# Designing a minibinder for the glucose transporter subunit EIIB

An exposed phenylalanine, set on a β-strand with charged residues nearby, marks this site on the bacterial glucose PTS transporter subunit EIIB. The binder facing it is a helical protein of 88 residues. All structures and outcomes described here are computed, and none is measured.

Target sequence: MGNTNNKYKKISQEIVNVIGEDNIDSATHCATRLRLSVTDRKKIDDEKIEEIDEVKGVFYTGGQYQIILGTGIVNNVYDEMSKMYDFENVTKEKMKENKQGRFQKALDC

Starting binder: SGEEEEAARRAFAAGVEEIKAVYRRAREAGSVAGQKQELFTLTLNLLSESPPKGVKEIFRALRKFQAAPEEKAMSVLDYIVRLLEEAQ

Modelled complex:
Amino acid sequence: MGNTNNKYKKISQEIVNVIGEDNIDSATHCATRLRLSVTDRKKIDDEKIEEIDEVKGVFYTGGQYQIILGTGIVNNVYDEMSKMYDFENVTKEKMKENKQGRFQKALDC
Amino acid sequence: SGEEEEAARRAFAAGVEEIKAVYRRAREAGSVAGQKQELFTLTLNLLSESPPKGVKEIFRALRKFQAAPEEKAMSVLDYIVRLLEEAQ
């Protein structure tokens, strides 16, 4: 049995490696889905994302690249991703000032 | 537990039956145009909440359905419904 935190860290790293850190503008999640605002959707190799552990499928809708991970797993992957990467096309100072209201709520699916 | 697994199967089957009811209306109308967004949303939500074995093929078909021109959308939908039935 491997370390659970290492598992979700690896999944997060693999997702970002396939998409490209510079191709991700922001990240959020809902109960089951990781939701990424991306610069160029056409650069993303969907098959490579689909083969990452715990990934059930991918979809581009609502202006977001959505990766279906499932309840619980998505929270852990998002948390590891937020620790390791700084995805933003808005200033971090503005986001920090509004942190309680804008970026800590999970979205409804 | 056995009860949780049975409840999950029942929830998935109920979701499939809801989708099939909308699908039957599209078939009766001879067109998906009036039901396309509802079918897309119901299917995406069901698969996201209760991903069955083989779900990746169903998501790929759903992407094809989303992009399909009107004259091809029904045949893609027919395929999706078959996959959902097989996944039960």
């Amino acid at each position: 049995m491997g370390n659970t935190n290492n598992k979700y860290k690896k999944i997060s790293q693999e997702i970002v490696n396939v998409i490209g850190e510079d191709n991700i503008d922001s990240a959020t999640h809902c109960a089951t889905r990781l939701r990424l605002s991306v610069t160029d959707r056409k650069k993303i190799d969907d098959e490579k994302i689909e083969e990452i552990d715990e990934v059930k499928g991918v979809f581009y809708t609502g202006g977001q690249y959505q990766i279906i991970l499932g309840t619980g797993i998505v929270n852990n992957v998002y948390d590891e991703m937020s620790k390791m990467y700084d995805f933003e096309n808005v200033t971090k100072e503005k986001m920090k000032e509004n942190k309680q209201g804008r970026f800590q709520k999970a979205l409804d699916c | 537990s056995g009860e949780e697994e049975e409840a999950a199967r029942r929830a998935f089957a109920a979701g499939v039956e809801e989708i099939k009811a909308v699908y039957r209306r599209a078939r009766e109308a001879g067109s998906v145009a009036g039901q396309k967004q509802e079918l897309f949303t119901l299917t995406l939500n069901l698969l996201s909440e209760s991903p069955p074995k083989g779900v990746k093929e169903i998501f790929r078909a759903l992407r094809k359905f989303q992009a399909a021109p009107e004259e091809k959308a029904m045949s893609v939908l027919d395929y999706i419904v078959r996959l959902l039935e097989e996944a039960q």

That phenylalanine is target F59, and the binder has an F59 of its own. Binder helix 2 lies against target R33, F59, T61 and I68, while helix 3 reaches target E50 and the strand from K56 to F59. Each trial edits the baseline, the best design so far, and is compared with it. Edits always refer to the binder.

## The helices over the target's strands

Trial 1. Binder N45 hydrogen-bonds to target R33, and binder F59 rests against target K56, G57, F59 and I68. What do N45Y and F59H do together?

Prediction: The pair underperforms by a wide margin in silico. No reliable binding arrangement emerges. A bulky tyrosine may crowd the arginine, or histidine may be too polar for its patch, but the two effects cannot be separated.

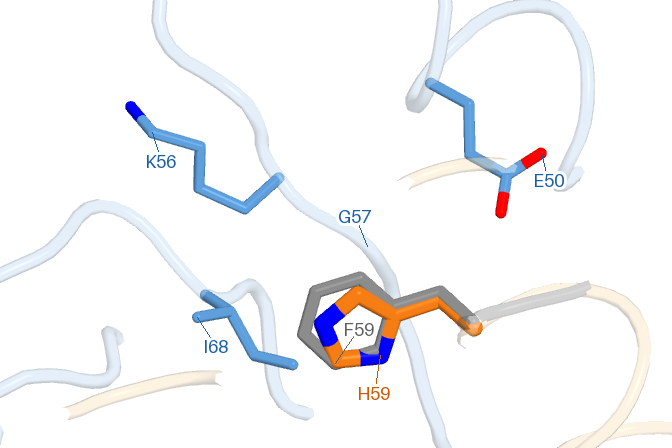
F59H near target E50, K56, G57 and I68, with the old binder laid onto the new pose; close-ups show old side chains in gray, new ones in orange and target residues in blue. Only one of the repeated predictions is pictured each time, with dashes for its possible hydrogen bonds; the text counts only contacts that most of the models share.

Trial 2. Binder F40 lies against target F59 and T61. What happens when F40Y adds a hydroxyl to its ring?

Prediction: The edit is predicted to be strongly deleterious, and the binder can no longer be placed with certainty. The site may lack the room or the hydrogen-bond partner that a hydroxyl needs.

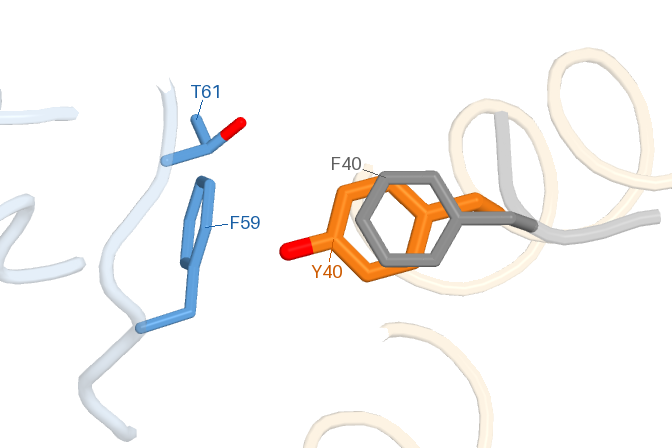
F40Y beside target F59 and T61.

Trial 3. Binder E49 only grazes target T32. What does E49S change?

Prediction: Predicted affinity is about the same, so the starting design remains the baseline. Serine makes no lasting target contact, and binder K56 loses its packing with target K56. The glutamate seems to contribute little.

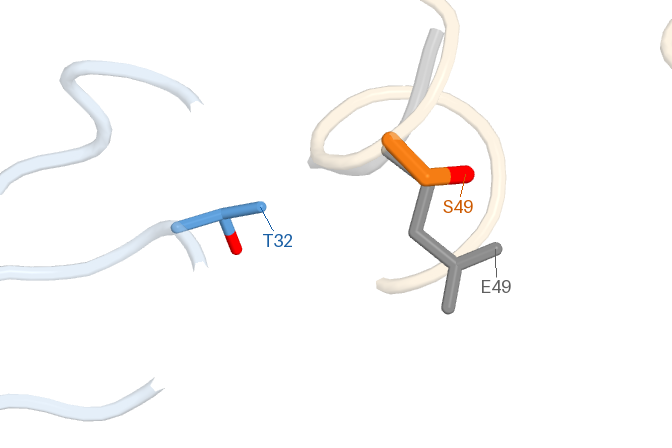
E49S beside target T32.

Trial 4. Binder V22, in helix 1, has no stable target contact, while V55, in helix 3, brushes target K56. How do V22A and V55P fare?

Prediction: They greatly outperform the baseline in silico and are carried forward. P55 settles against target K56, and binder R60 gains packing with target E50, although binder K56 slips away from target K56. Proline may steady the start of helix 3, but an indirect contribution from V22A cannot be excluded.

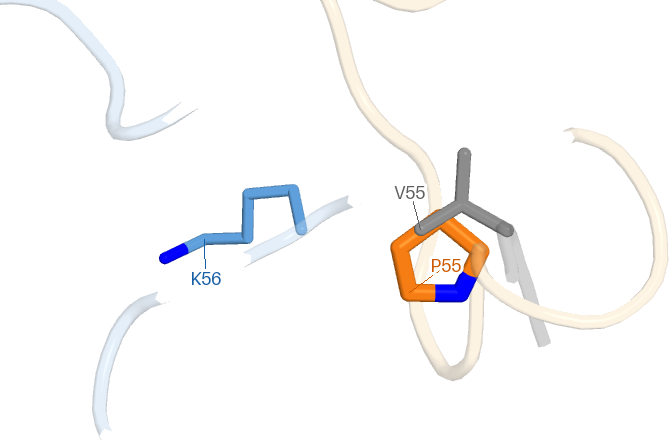
V55P beside target K56.

Trial 5. Binder F40 now leans on target T61, E49 skims target T32, and binder K56 lies along target E50, hydrogen-bonding to its backbone. What follows from F40I, E49V and K56E?

Prediction: Predicted affinity is higher, and all three edits enter the baseline. I40 meets target F59, while V49 still only skims T32. E56 gives up the backbone bond and just reaches target K56, and binder R60 loses its packing with E50. Isoleucine against the target's ring is a plausible gain, though no edit is isolated here.

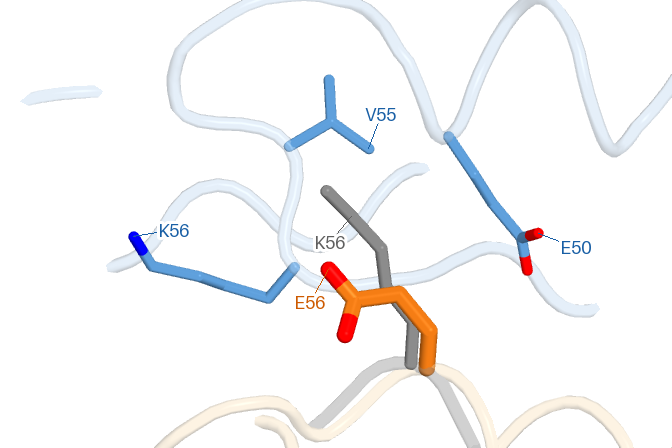
K56E near target E50, V55 and K56.

Trial 6. Binder I40 contacts target F59, L47 lightly touches target I68, and P55 sits against target K56. What is the effect of I40E, L47W and P55D?

Prediction: The set is predicted to be highly deleterious and yields no dependable pose. Acids replacing nonpolar contacts could be costly to strip of water, and tryptophan may be too large.

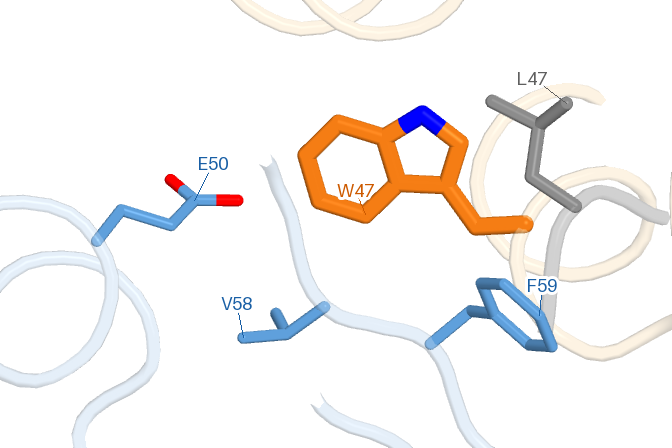
L47W near target E50, V58 and F59, with the old binder laid onto the new pose.

Trial 7. Binder E56 makes only a glancing contact with target K56. What does restoring lysine with E56K do?

Prediction: The reversal is predicted to be beneficial and joins the baseline. Lysine again hydrogen-bonds to the backbone of target E50 and lies against target E50 and K56. Its long, positive side chain probably suits this acidic neighbour better than glutamate does. The gain in trial 5 therefore likely comes from F40I, E49V or both.

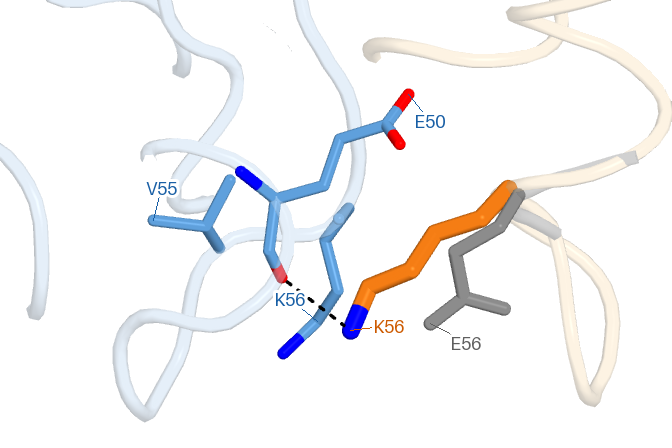
E56K near target E50, V55 and K56.

## The patch around target I68 and its rim

Trial 8. Binder S48 hydrogen-bonds to target R33 and nestles against R33 and I68, while binder F59 covers target K56, G57 and I68. What comes of S48M with F59T?

Prediction: Predicted affinity is much lower. M48 contacts target T32 and I68 without the hydrogen bond, T59 only grazes the strand and I68, and binder L44 loses contact with R33. Either the missing bond or the missing ring could account for the drop.

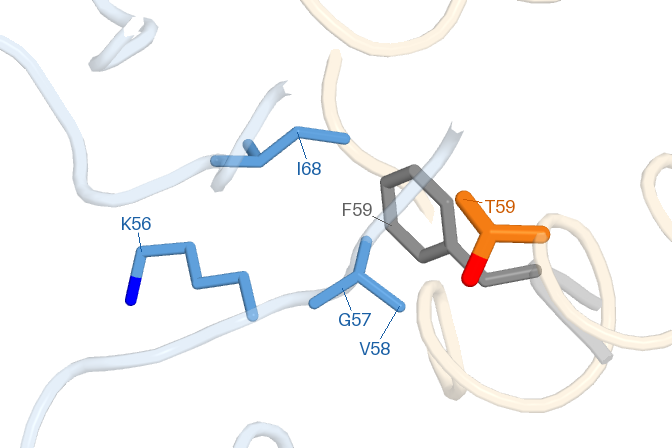
F59T near target K56, G57, V58 and I68.

Trial 9. Binder N45 hydrogen-bonds to target R33, and P55 rests on target K56. How does the design respond to N45G and P55V?

Prediction: The pair is predicted to be neutral and is not kept. G45 sits loosely by target R33 and C109, and V55 maintains the packing with K56. Since valine returns without evident cost here, proline alone is a doubtful explanation for trial 4.

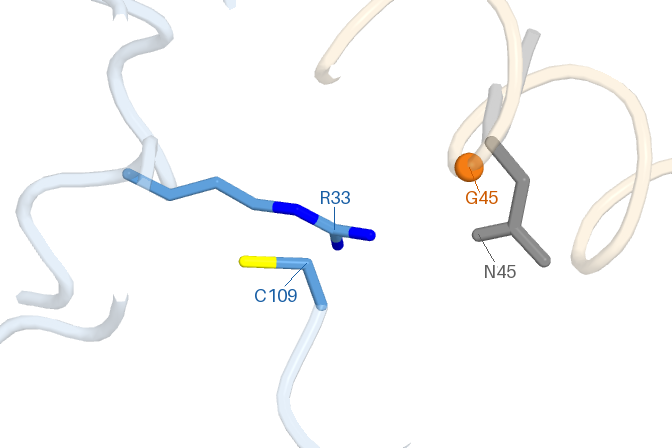
N45G near target R33 and C109.

Trial 10. The ring of binder F59 spans target K56, G57 and I68. What does F59Y do there?

Prediction: It matches the baseline in silico, and phenylalanine stays. Tyrosine keeps the same partners. Target G57 has no side chain, which probably leaves a flat surface for either ring, with room for a hydroxyl.

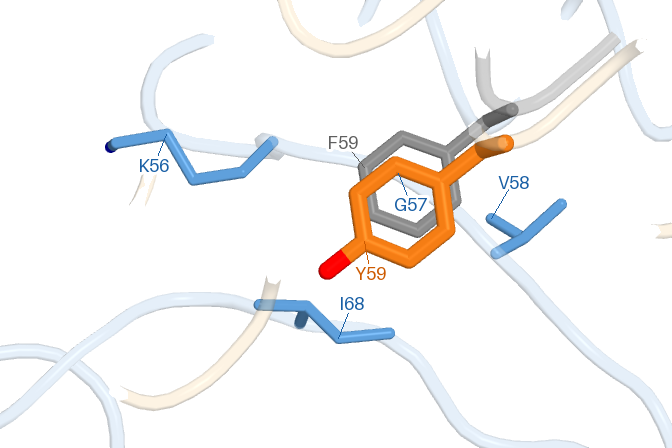
F59Y near target K56, G57, V58 and I68.

Trial 11. Binder P51, in a loop, brushes target K56, while K72 and Y79 in helix 4 have no persistent target contact. What about P51Q, K72E and Y79R?

Prediction: Predicted affinity is essentially unchanged, and the baseline stands. None of the new residues engages the target steadily, which likely explains the tolerance.

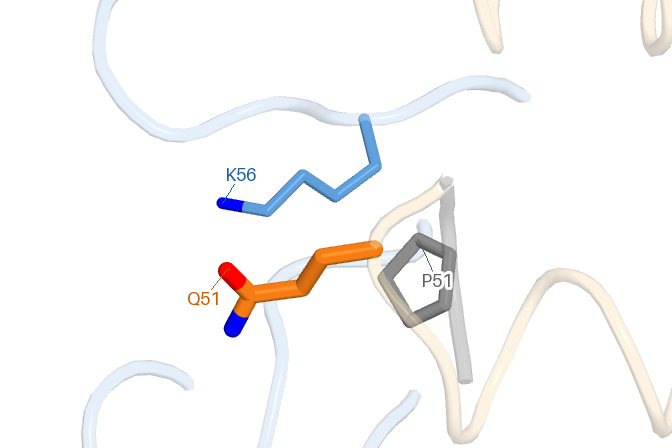
P51Q near target K56.

Trial 12. Binder S48 bonds to target R33 and touches I68, binder F59 covers target K56, G57 and I68, and L62 meets target F59. What results from S48T, F59Y and L62F?

Prediction: The combination severely underperforms in silico, leaving the binder's placement uncertain. Because F59Y alone is neutral, suspicion falls on the added bulk at 48, at 62 or at both.

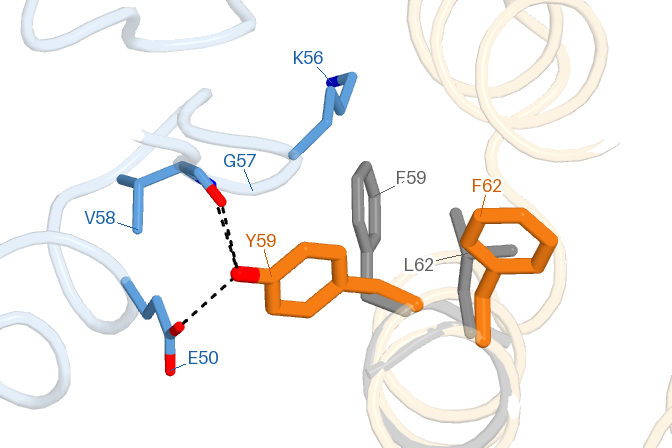
F59Y and L62F near target E50, K56, G57 and V58, with the old binder laid onto the new pose.

## Around target R33, E50 and F59

Trial 13. Binder N45 offers target R33 an uncharged hydrogen-bond partner. What happens when N45D makes it negative?

Prediction: The edit is predicted to be neutral and is not adopted. Aspartate does form a salt bridge with R33, but the attraction may be offset by the cost of drawing charges out of water.

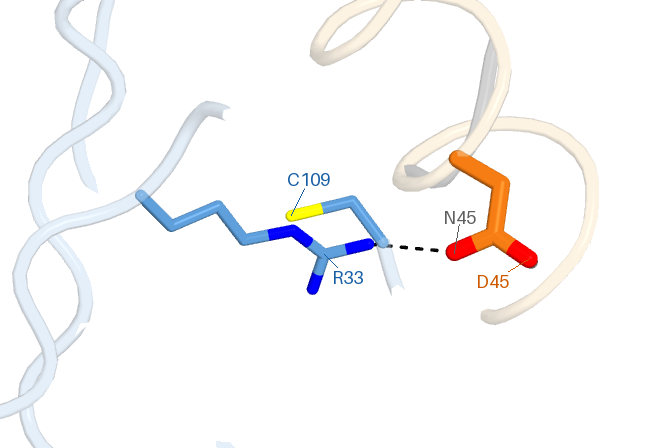
N45D near target R33 and C109.

Trial 14. Binder L44 lies against target R33 and F59, S48 bonds to R33 and touches I68, and binder K56 bonds to the E50 backbone while contacting target K56. How do L44V, S48T and K56R fare?

Prediction: Predicted affinity is far lower. R56 keeps the backbone bond but loses target K56. V44 retains only target F59, and T48 meets T32 and I68 with no hydrogen bond. Both helix 2 positions thus let go of R33, a possible reason why such conservative edits cost so much.

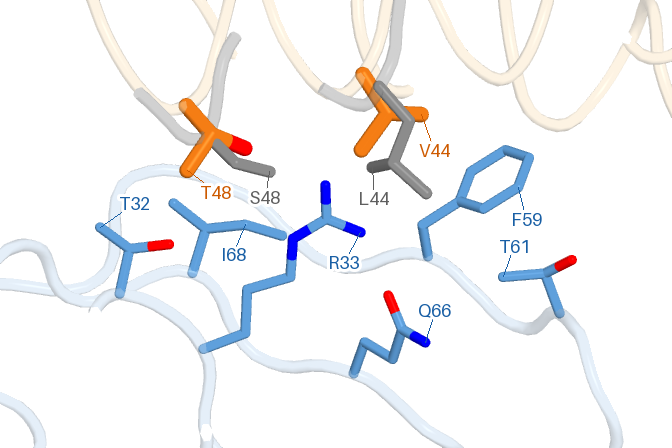
S48T and L44V among target T32, R33, F59, T61, Q66 and I68.

Trial 15. Binder N45 hydrogen-bonds to target R33. What does N45G do by itself?

Prediction: It performs on a par with the baseline in silico, and asparagine is retained. Glycine makes only faint contact with R33. Together with N45D, this suggests that a polar link from position 45 adds little.

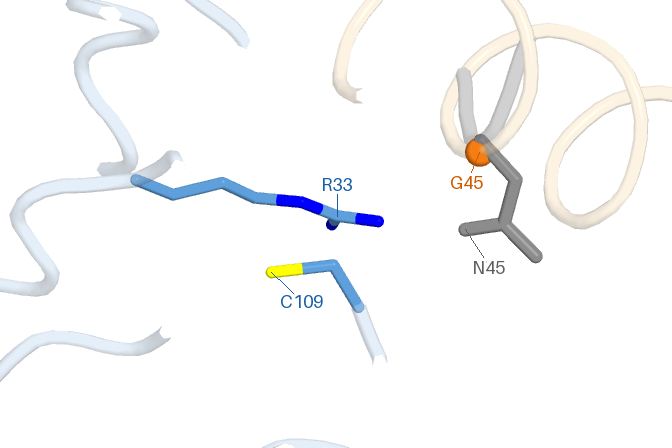
N45G beside target R33 and C109.

Trial 16. Binder P55 touches target K56, and binder K56 holds the E50 backbone. Binder R63, though close to the positive target R41, forms salt bridges with target D46 and E50, bonds to the V58 backbone and lies against F59. What do P55I, K56E and R63K bring?

Prediction: Together they are predicted to be strongly deleterious. K63 keeps the E50 bridge and its packing with V58 and F59, but loses D46 and the backbone bond. I55 only grazes target K56, and E56 disengages. Binder R60 also loses its bridge to E50, and binder F59 its contact with target K56. Trial 7 already points to a cost for K56E, and lysine at 63 probably cannot reach as many partners as arginine's broad tip.

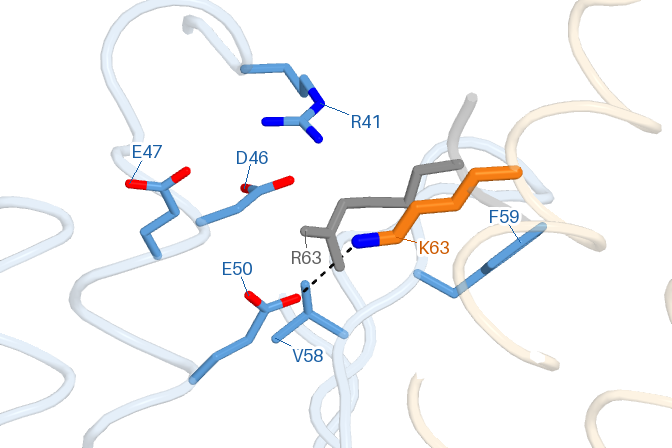
R63K among target R41, D46, E47, E50, V58 and F59.

Trial 17. Binder I40 and L44 both contact target F59, and L44 also meets R33. What is the outcome of I40L with L44Q?

Prediction: The pair underperforms in silico. L40 has no stable target contact, Q44 lies against F59 and T61 but leaves R33, and binder K56 parts from target K56. Thinner nonpolar cover around the target's ring may be responsible, through either edit.

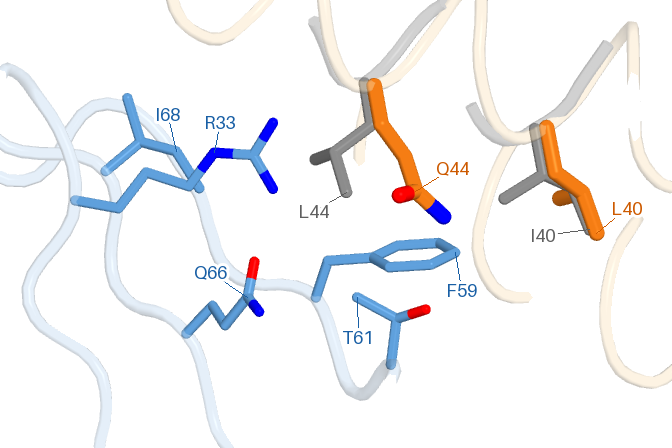
L44Q and I40L among target R33, F59, T61, Q66 and I68.

Trial 18. Binder S48 fits against target R33 and I68 and hydrogen-bonds to the arginine. What does S48L do alone?

Prediction: Predicted affinity is lower. Leucine touches both residues but cannot make the bond, and binder L44 and N45 lose their own links to R33. Methionine and threonine also lack this bond wherever a pose is available, so serine's small size and hydroxyl may together keep R33 in place.

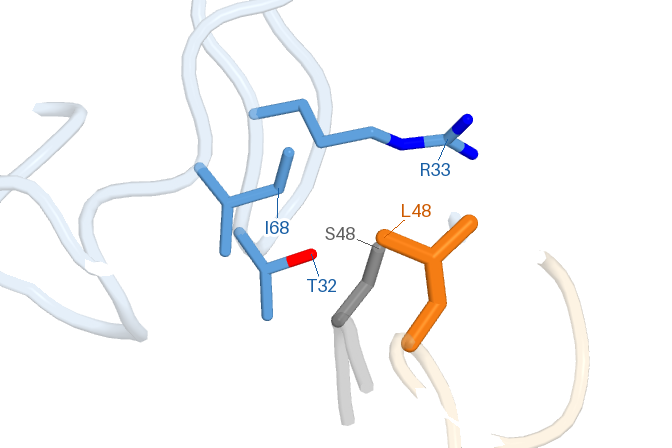
S48L near target T32, R33 and I68.

Trial 19. Binder A7, in helix 1, makes no lasting target contact, I40 rests on target F59, and N45 bonds to target R33. What happens with A7E, I40Y and N45G?

Prediction: The set underperforms heavily in silico, with no trustworthy pose. Tyrosine at 40 is the likeliest cause, since it gives a similar result alone in trial 2 and N45G alone is neutral. A7E is not tested separately.

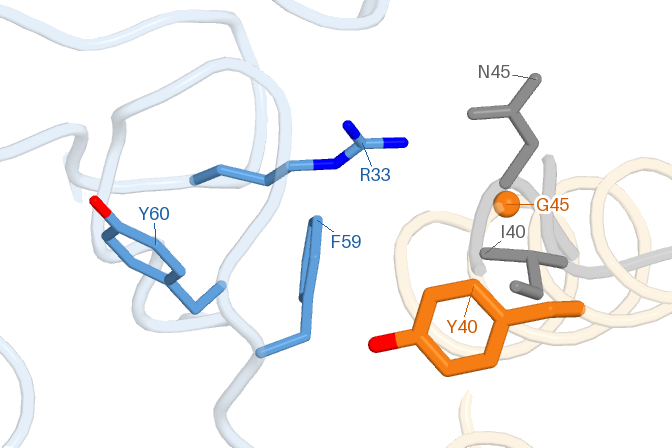
I40Y and N45G near target R33, F59 and Y60, with the old binder laid onto the new pose.

## The interface as a whole

The best design is the baseline from trial 7, which carries V22A, F40I, E49V and V55P. Its predicted affinity is far higher than that of the starting binder, and its interface is modelled with confidence.

Final binder: SGEEEEAARRAFAAGVEEIKAAYRRAREAGSVAGQKQELITLTLNLLSVSPPKGPKEIFRALRKFQAAPEEKAMSVLDYIVRLLEEAQ

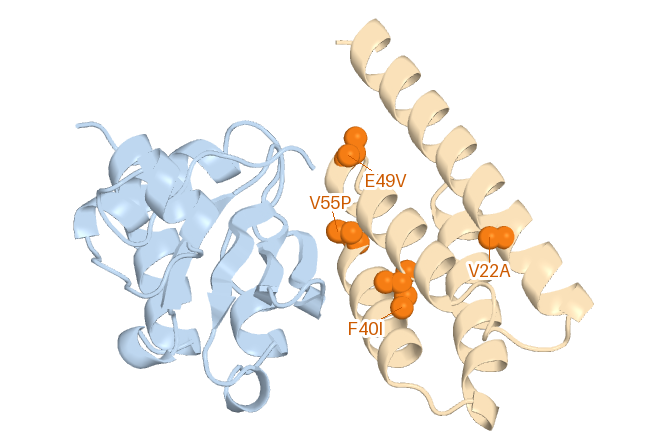
The final complex, with the target in pale blue, the binder in pale orange and side chains that differ from the start as orange spheres.

The predictions favor a binder that surrounds target F59 with aliphatic side chains: isoleucine at 40 and leucine at 44 and 62, although these preferences rest largely on combined edits. They favor a small serine at 48, bonded to target R33, and phenylalanine or tyrosine at 59, lying over target G57 and I68. Facing the acidic patch of target D46 and E50, they favor positive residues, most clearly lysine at 56 and probably arginine at 63. Binder R60 and Q66 also make contacts but are untested.

Positions 45 and 49 tolerate the edits tried in otherwise neutral or improved designs, as do 51, 72 and 79, and position 55 accommodates proline or valine. The predictions argue against tyrosine at 40, larger residues at 48 and glutamate at 56. More tentatively, they also argue against polar replacements at 40 and 44, and against histidine or threonine at 59.